# Shaping a nanobody against a bacterial DUF2958 protein

The target is a bacterial protein containing a DUF2958 domain, and the sequence used here may represent just one domain of it.

Target sequence: MISDYKDERQGRIPRLYQTESIPAEEKLIYHHFFIGDSHWYAAEFDGEDIFFGYAILNGDLQNAEWGYFSLQELKNVKFGPLRVEVDCSWEVKRFQEI

The binder is a 124-residue nanobody (VHH), numbered sequentially along its chain rather than by an antibody scheme.

Starting design: QVKLEESGGGLVQAGGSLRLSCAASERRVNDAIVAWFRQAPGAEREFVAVIDMKKGTTYYADSVKGRFTISRDNAKVTVYLQMNNLKREDTAVYFCAVKFLRFGPTDPEKYPYWGQGTQVTVSS

Modelled complex:
Amino acid sequence: MISDYKDERQGRIPRLYQTESIPAEEKLIYHHFFIGDSHWYAAEFDGEDIFFGYAILNGDLQNAEWGYFSLQELKNVKFGPLRVEVDCSWEVKRFQEI
Amino acid sequence: QVKLEESGGGLVQAGGSLRLSCAASERRVNDAIVAWFRQAPGAEREFVAVIDMKKGTTYYADSVKGRFTISRDNAKVTVYLQMNNLKREDTAVYFCAVKFLRFGPTDPEKYPYWGQGTQVTVSS
Repeated sequence: MISDYKDERQGRIPRLYQTESIPAEEKLIYHHFFIGDSHWYAAEFDGEDIFFGYAILNGDLQNAEWGYFSLQELKNVKFGPLRVEVDCSWEVKRFQEI
Repeated sequence: QVKLEESGGGLVQAGGSLRLSCAASERRVNDAIVAWFRQAPGAEREFVAVIDMKKGTTYYADSVKGRFTISRDNAKVTVYLQMNNLKREDTAVYFCAVKFLRFGPTDPEKYPYWGQGTQVTVSS
């Protein structure tokens, strides 16, 4: 559950801006968060709250984009009984492999 | 760790104008949603205006449409609220707030980062 996410994993994931010189398709994705058809793929984390990564909202691939998203905000997303979940089976992989 | 600093509040006569500023500490706010809220004494926090810093799109509360303009300067990571034709009912503490997810842009409970507020007082 994303409500249980702790920064104990921050040492593996790059800090913000550290992958700036790496093309999007080659960036490694360390986390996958989701709720329904919405997905967040994290490539960087500031160690506290802010991820940089790729977001798909409500399955809208045409408007999917790279950007920043907040852990605090993800913990508070609710669609009825649904909450944002951590993909516990996620293995680190390049963005192009998604 | 996102820090916001409002400025530009003060005392102004009805019909006058003020310009508020909200300076952000982090360039990543240029990819965020920034909104102004206000709170009059004894009232709940009320939505005023919002701007998508990346896309530039704006939205306003009905009570301020045509009188207030929200704008941005991405180079300074700063948001402005130009308030014209001020009325006594505009008297409040004005807060800027930032969120990174795009849903709930008018709901103050959805915003994780807030400035300290700046007082706007409109006299007779």

The site on the target includes a strand segment from E65 to S70, a helical stretch from Q72 to L74, and nearby residues such as E20, D49, I50 and V77. It mixes acidic side chains with hydrophobic ones. Every structure and every effect on binding described here comes from computational prediction, and none has been measured. Each mutant is made from the running best and compared with it.

## Mutant 1: K55R+P105I

If the binder undergoes K55R+P105I, its complex with the target is predicted to form more readily. In CDR2, R55 keeps the salt bridge that lysine made with target E65. Position 105, in CDR3, has no stable contact as either proline or isoleucine. Arginine may engage the carboxylate better, or removing proline may relax the loop, but the two effects cannot be separated. Both mutations enter the running best.

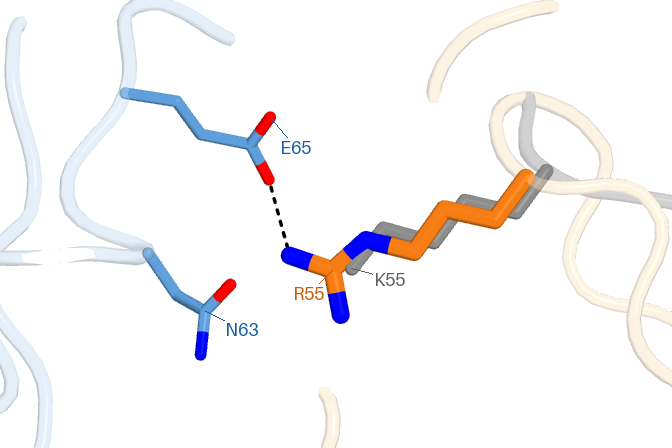
K55R is shown near target N63 and E65, with the old side chain in gray, the new one in orange and target residues in blue. Here and below, any dashes link polar atoms that lie close in one sampled model; the discussion ignores those that don't recur across predictions.

## Mutant 2: K54L

Introduced into the binder, K54L gives a predicted affinity that is compromised. K54, in CDR2, forms a salt bridge with target E65 and a hydrogen bond to the backbone of target W66. Leucine has neither a charge nor a side-chain donor, and both interactions disappear, which probably explains the decline. K54 stays.

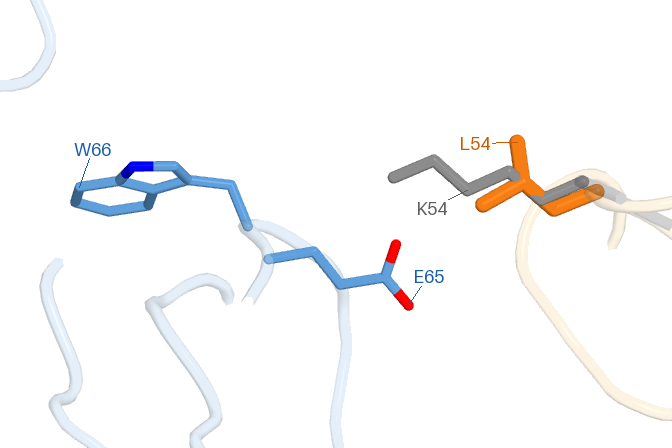
K54L is shown with target E65 and W66.

## Mutant 3: K54R+R102T

Given K54R+R102T, the model would expect binding that is greatly diminished. R54 preserves the bonds to target E65 and W66. In CDR3, however, the running best has a further salt bridge from R102 to E65, whereas T102 only grazes target L57. Binder Q1 also loses a hydrogen bond to target E48. The missing charge may contribute, but so may the bulkier residue at 54, and neither mutation is kept.

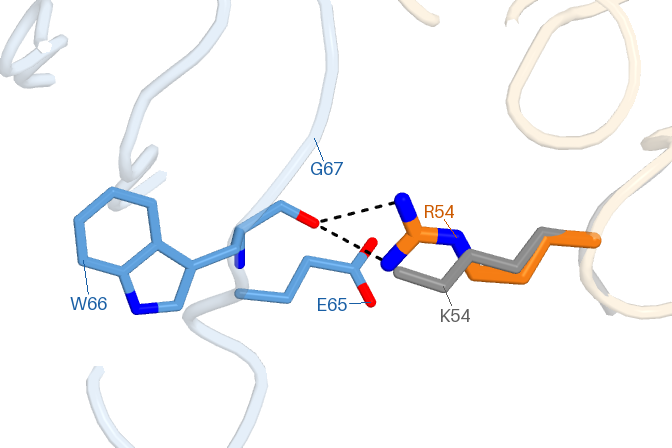
K54R is shown beside target E65, W66 and G67.

## Mutant 4: K54R+L101F

If K54R+L101F is made, predicted binding to the target is much poorer. R54 again keeps the lysine's contacts. In CDR3, L101 rests against target F69, E73 and L74, with a backbone hydrogen bond to E73. Phenylalanine retains these and reaches target W40 and V77, but binder F100 loses touch with target F69. The larger ring may displace its neighbor, although K54R is now common to two large setbacks and is also suspect. The running best is unchanged.

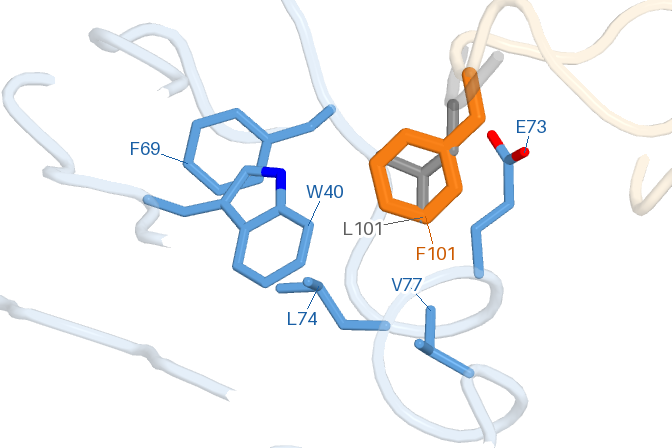
L101F is shown among target W40, F69, E73, L74 and V77.

## Mutant 5: L101G+K110R

For L101G+K110R, the model expects binding to fall sharply. The binder can no longer be placed with confidence, so there are no new contacts to interpret. Glycine removes the leucine that met target F69, E73 and L74 and makes CDR3 more flexible. K110, in the same loop, only brushed target E73 and N76. Losing leucine is the likelier cause, though this pair cannot prove it, and both mutations are dropped.

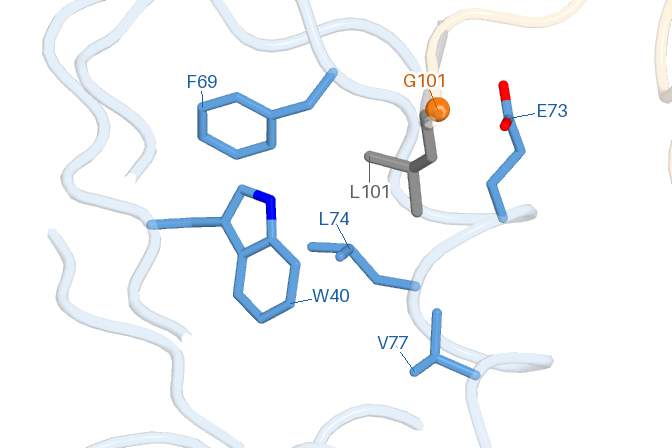
L101G is shown with target W40, F69, E73, L74 and V77.

## Mutant 6: F100N+K110R

Following F100N+K110R, the modelled complex shows severely impaired binding. Again no reliable pose emerges. In the running best, F100 of CDR3 lies against target I50, Y68 and F69 while its backbone hydrogen-bonds to target E73. A small, polar asparagine would cover this hydrophobic patch poorly, but the peripheral K110R could share the blame. Neither is retained.

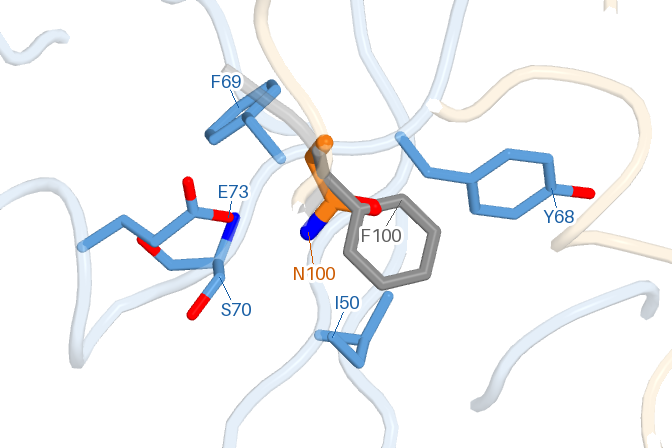
F100N is shown near target I50, Y68, F69, S70 and E73, with the mutant laid onto the earlier design's pose.

## Mutant 7: R102Y+Y113K

If the binder undergoes R102Y+Y113K, its complex with the target is expected to form far less readily. Two CDR3 interactions vanish: the salt bridge from R102 to target E65 and the hydrogen bond from Y113 to target D49. Neither replacement finds a steady partner. Lysine might seem a good match for aspartate, but complementary charge also needs suitable geometry. The cost cannot be divided between the mutations, and both are discarded.

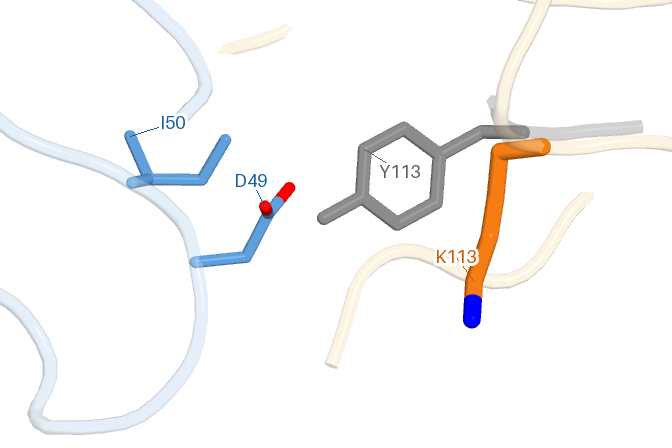
Y113K is shown with target D49 and I50.

## Mutant 8: F103L

Introduced into the binder, F103L lowers the predicted affinity. In the running best, this CDR3 phenylalanine touches target W40 and V77, while leucine reaches only V77. Both side chains are hydrophobic, so the result suggests that the size or flat shape of an aromatic ring is useful here. F103 stays.

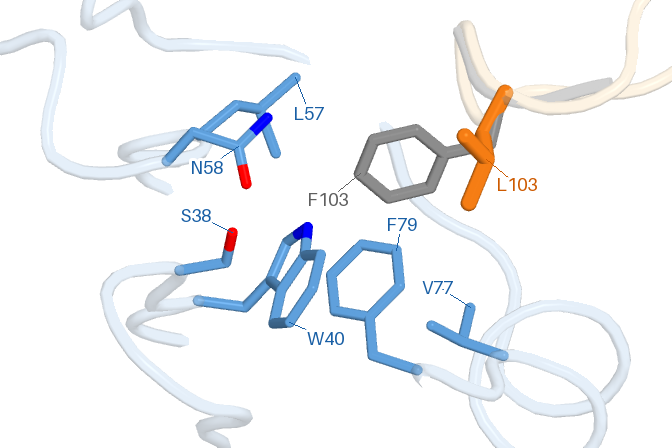
F103L is shown amid target S38, W40, L57, N58, V77 and F79.

## Mutant 9: R28A+R102G

Given R28A+R102G, the model would expect binding that is improved. R28, in CDR1, lay against target L16, I50 and Y68 and formed a salt bridge with target D46. Alanine keeps only the Y68 contact, but its backbone now hydrogen-bonds to target Y17, as do binder E26 and the backbone of binder R27. Removing a long side chain may let CDR1 settle against Y17.

Meanwhile, G102 gives up the salt bridge to target E65, and binder L101 loses contact with target F69 and L74. The pair is favored despite these losses and becomes the running best.

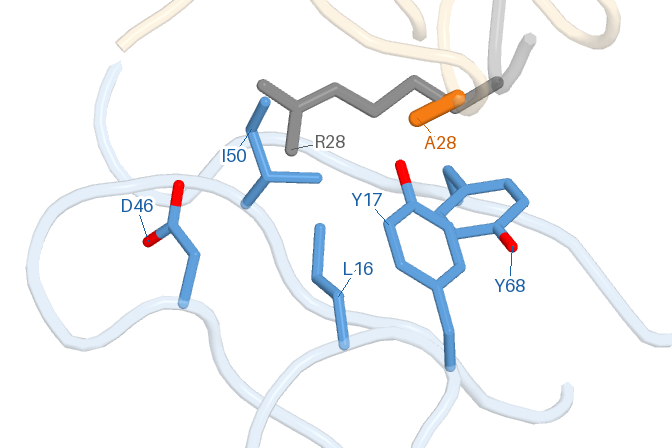
R28A is shown with target L16, Y17, D46, I50 and Y68.

## Mutant 10: F100G+L101Y

If F100G+L101Y is made, binding to the target is predicted to be far poorer. No dependable pose is found. Glycine strips away the ring that covered target I50, Y68 and F69, while tyrosine adds bulk beside target E73. Either change could unsettle the adjacent backbone hydrogen bonds that these two CDR3 residues made to E73. The running best stands.

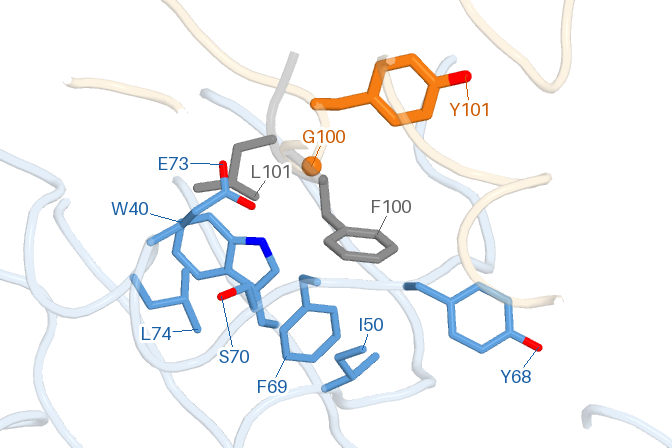
F100G+L101Y is laid onto the earlier design's pose, with target W40, I50, Y68, F69, S70, E73 and L74.

## Mutant 11: F100Y

For F100Y, the model expects binding to fall steeply. Tyrosine keeps all of phenylalanine's contacts and adds target S70, and binder L101 regains target L74, so the contacts do not explain the result. One possibility is that the added hydroxyl is crowded, or is shielded from water without a good hydrogen-bond partner. Even this conservative mutation is rejected.

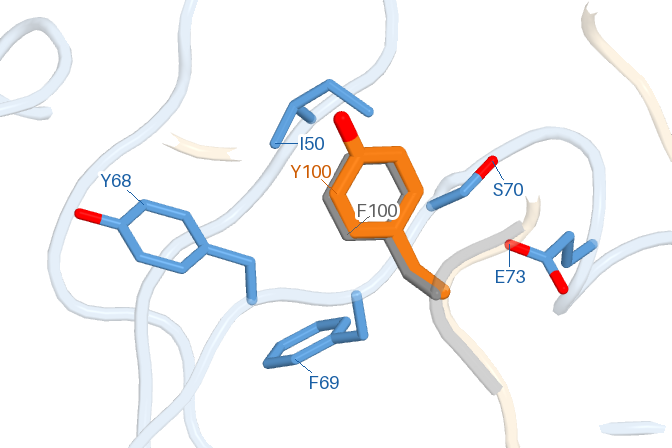
F100Y is shown against target I50, Y68, F69, S70 and E73.

## Mutant 12: K99Y+F100Y

Following K99Y+F100Y, the modelled complex shows greatly impaired binding. F100Y was already costly alone, but it still allowed a defined pose, and now the placement is uncertain. K99, in CDR3, lay along target E73 and formed a salt bridge with it. A neutral tyrosine cannot supply that charge, which plausibly adds to the damage. Neither mutation is kept.

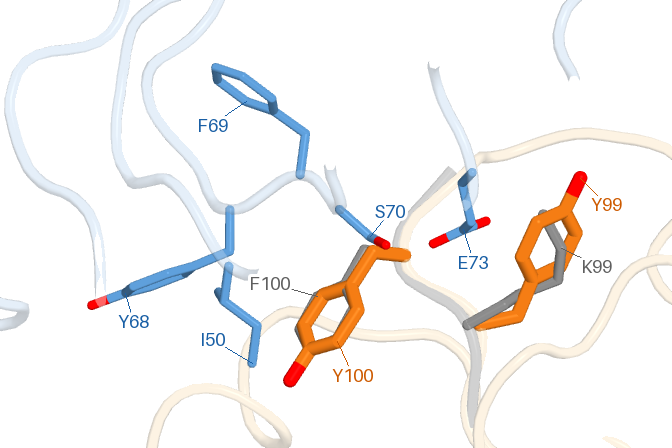
K99Y+F100Y is laid onto the earlier design's pose, beside target I50, Y68, F69, S70 and E73.

## Mutant 13: K99R+F103D

If the binder undergoes K99R+F103D, its complex with the target is predicted to form less readily. R99 keeps the salt bridge to target E73 but loses lysine's close packing there. D103 loses the contact with target V77 and brings negative charge toward an already acidic site. Either change could be responsible, and a new contact between binder Y113 and target I50 does not compensate. Both mutations are set aside.

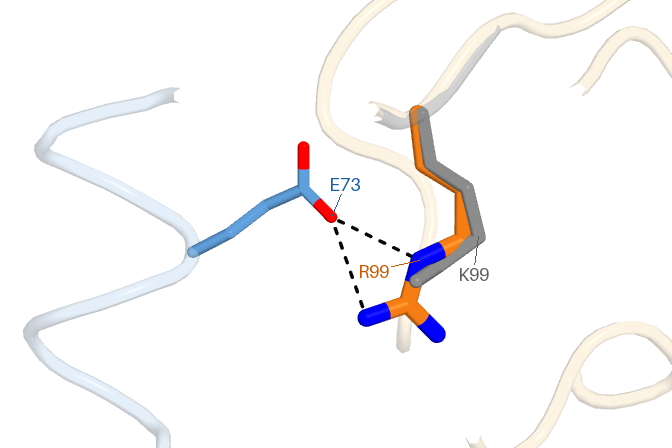
K99R is shown with target E73.

## Mutant 14: K99R+Y113A

Introduced into the binder, K99R+Y113A gives a computed affinity that is badly compromised. The binder has no trustworthy placement. Because R99 could still pair with target E73 in the previous mutant, suspicion falls on Y113A, which removes both the ring and its hydrogen bond to target D49. That remains an inference, since Y113A is not tested alone. The running best is unchanged.

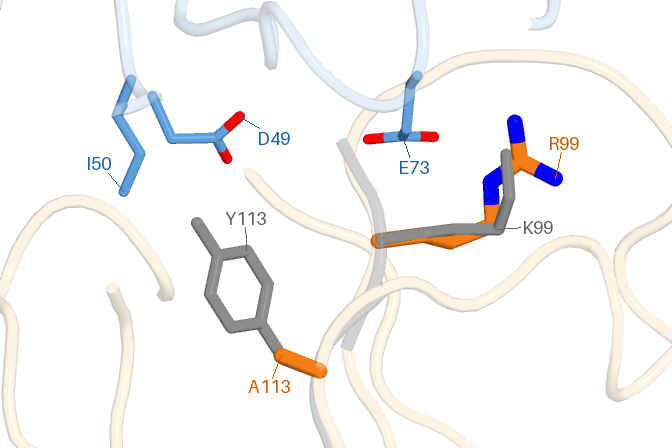
K99R+Y113A is laid onto the earlier design's pose, near target D49, I50 and E73.

## Mutant 15: G102R

Given G102R, the model would expect binding that is improved. Glycine made no steady contact, whereas arginine restores the CDR3 salt bridge to target E65, the likely source of the gain. This mutant becomes the running best.

It also clarifies mutant 9. The binder now differs from mutant 1 only by R28A, so that mutation is beneficial in the predictions, and its benefit evidently masked the cost of R102G.

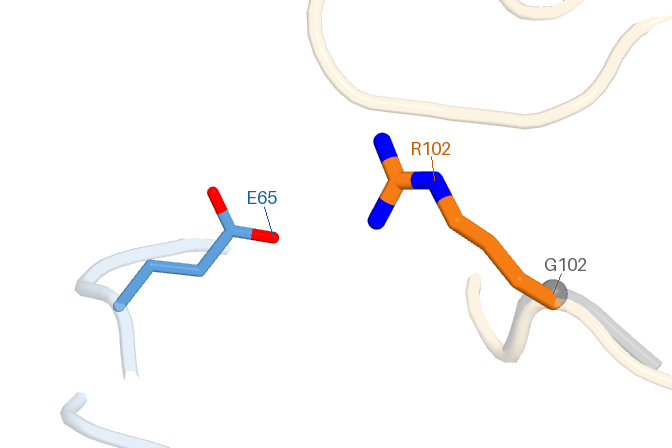
G102R is shown with target E65.

## Mutant 16: F103Y

If F103Y is made, predicted binding to the target is comparable. Phenylalanine touched target V77, while tyrosine has no persistent contact, yet little changes. Taken with the decline for leucine, this suggests that an aromatic ring matters more than the V77 contact itself, perhaps by supporting the shape of CDR3. With nothing gained, F103 stays.

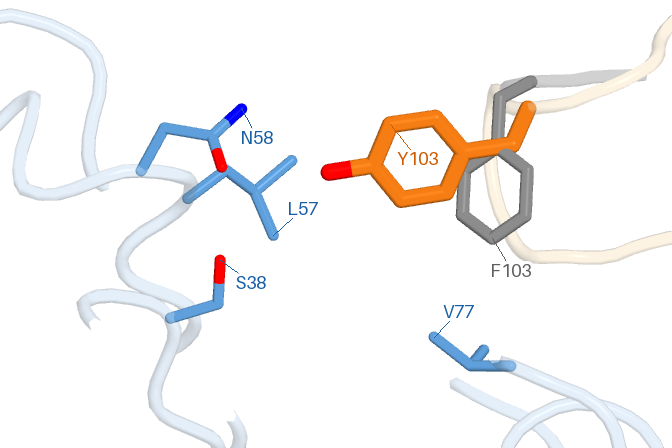
F103Y is shown with target S38, L57, N58 and V77.

## Mutant 17: R27I+R55N

For R27I+R55N, the model expects binding to fall. In CDR1, I27 still leans on target Y17 but loses arginine's backbone hydrogen bond to it and the salt bridge to target E20. In CDR2, N55 no longer engages target E65, and binder R102 loses its bridge to E65 as well. Removing positive charge from an acidic site is a plausible cause, though the share of each mutation is unknown. Both arginines stay.

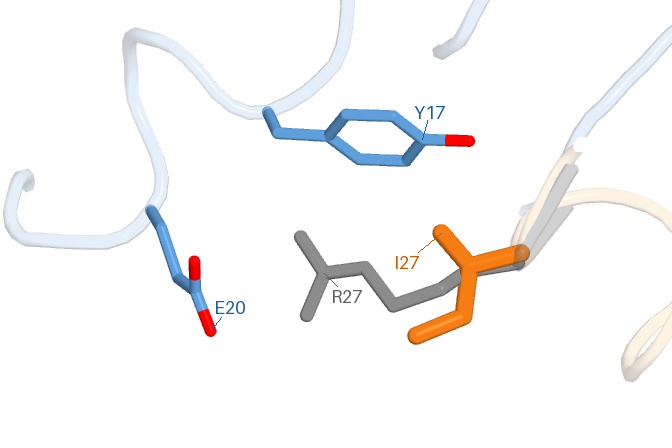
R27I is shown beside target Y17 and E20.

## Mutant 18: F103Y+P108E

Following F103Y+P108E, the modelled complex shows essentially unchanged binding. This time Y103 keeps the contact with target V77. Position 108, in CDR3, makes no lasting contact as proline or glutamate. Since F103Y alone was neutral, P108E appears neutral too, presumably because it lies outside the interface. Neither is carried forward.

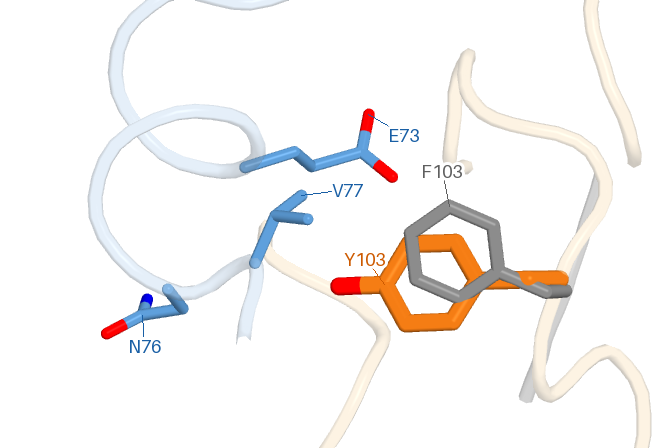
F103Y is shown near target E73, N76 and V77.

## Mutant 19: L101G+P112D

If the binder undergoes L101G+P112D, its complex with the target is expected to form far less readily. As in the earlier mutant carrying L101G, no convincing pose remains. L101 had met target E73 and L74, and P112 had rested on target Q72 and E73. Glycine removes hydrophobic bulk, while aspartate replaces a rigid CDR3 residue with a negative charge near E73. Either could disrupt the grip on the helix, and both are rejected.

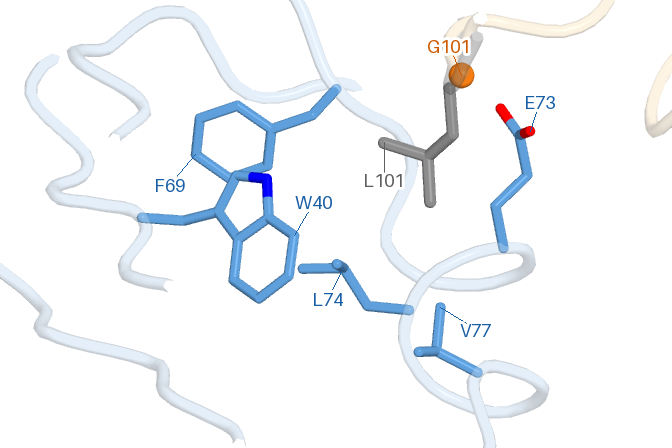
L101G is laid onto the earlier design's pose, among target W40, F69, E73, L74 and V77.

## The resulting design

The best design overall is mutant 15, which differs from the start by R28A+K55R+P105I. It is predicted to bind far better than the starting nanobody, and its interface is modelled with confidence.

Final sequence: QVKLEESGGGLVQAGGSLRLSCAASERAVNDAIVAWFRQAPGAEREFVAVIDMKRGTTYYADSVKGRFTISRDNAKVTVYLQMNNLKREDTAVYFCAVKFLRFGITDPEKYPYWGQGTQVTVSS

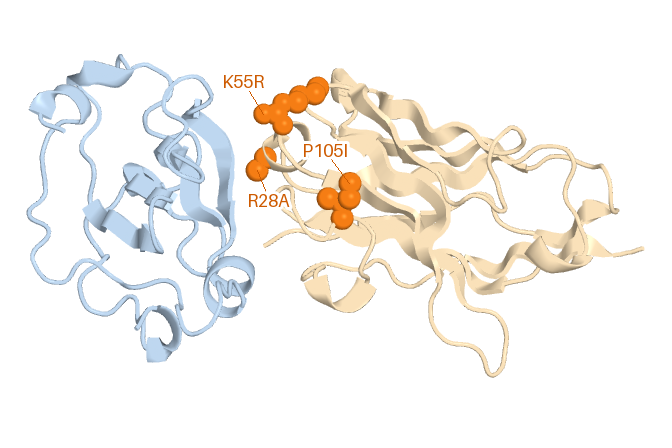
The whole final complex is shown with the target in pale blue, the binder in pale orange and the side chains that differ from the start as orange spheres.

## What this target wants from a binder

The predictions favor a hydrophobic center supplied by CDR3. Binder F100 covers target I50, Y68 and F69, and even tyrosine is a poor substitute. Binder L101 meets target E73 and L74, and every mutant that replaces it fares badly, although each carries a second mutation. Binder position 103 prefers an aromatic ring, with phenylalanine and tyrosine about equal.

Around this center, the predictions favor positive charges paired with the target's glutamates: binder K54, R55 and R102 with E65, binder K99 with E73, and binder R27 with E20. The clearest evidence is for K54 and R102. Binder P112 against the target helix and binder Y113 at target D49 also seem worth preserving, on evidence from double mutants only. At binder position 28, alanine is preferred to arginine, apparently because it lets CDR1 hydrogen-bond to target Y17.

The changes to avoid are glycine or polar residues at binder positions 100 and 101, and loss of the charges facing target E65. Swapping lysine for arginine at binder position 54 or 99 also calls for caution, since no mutant carrying either swap is predicted to match the running best.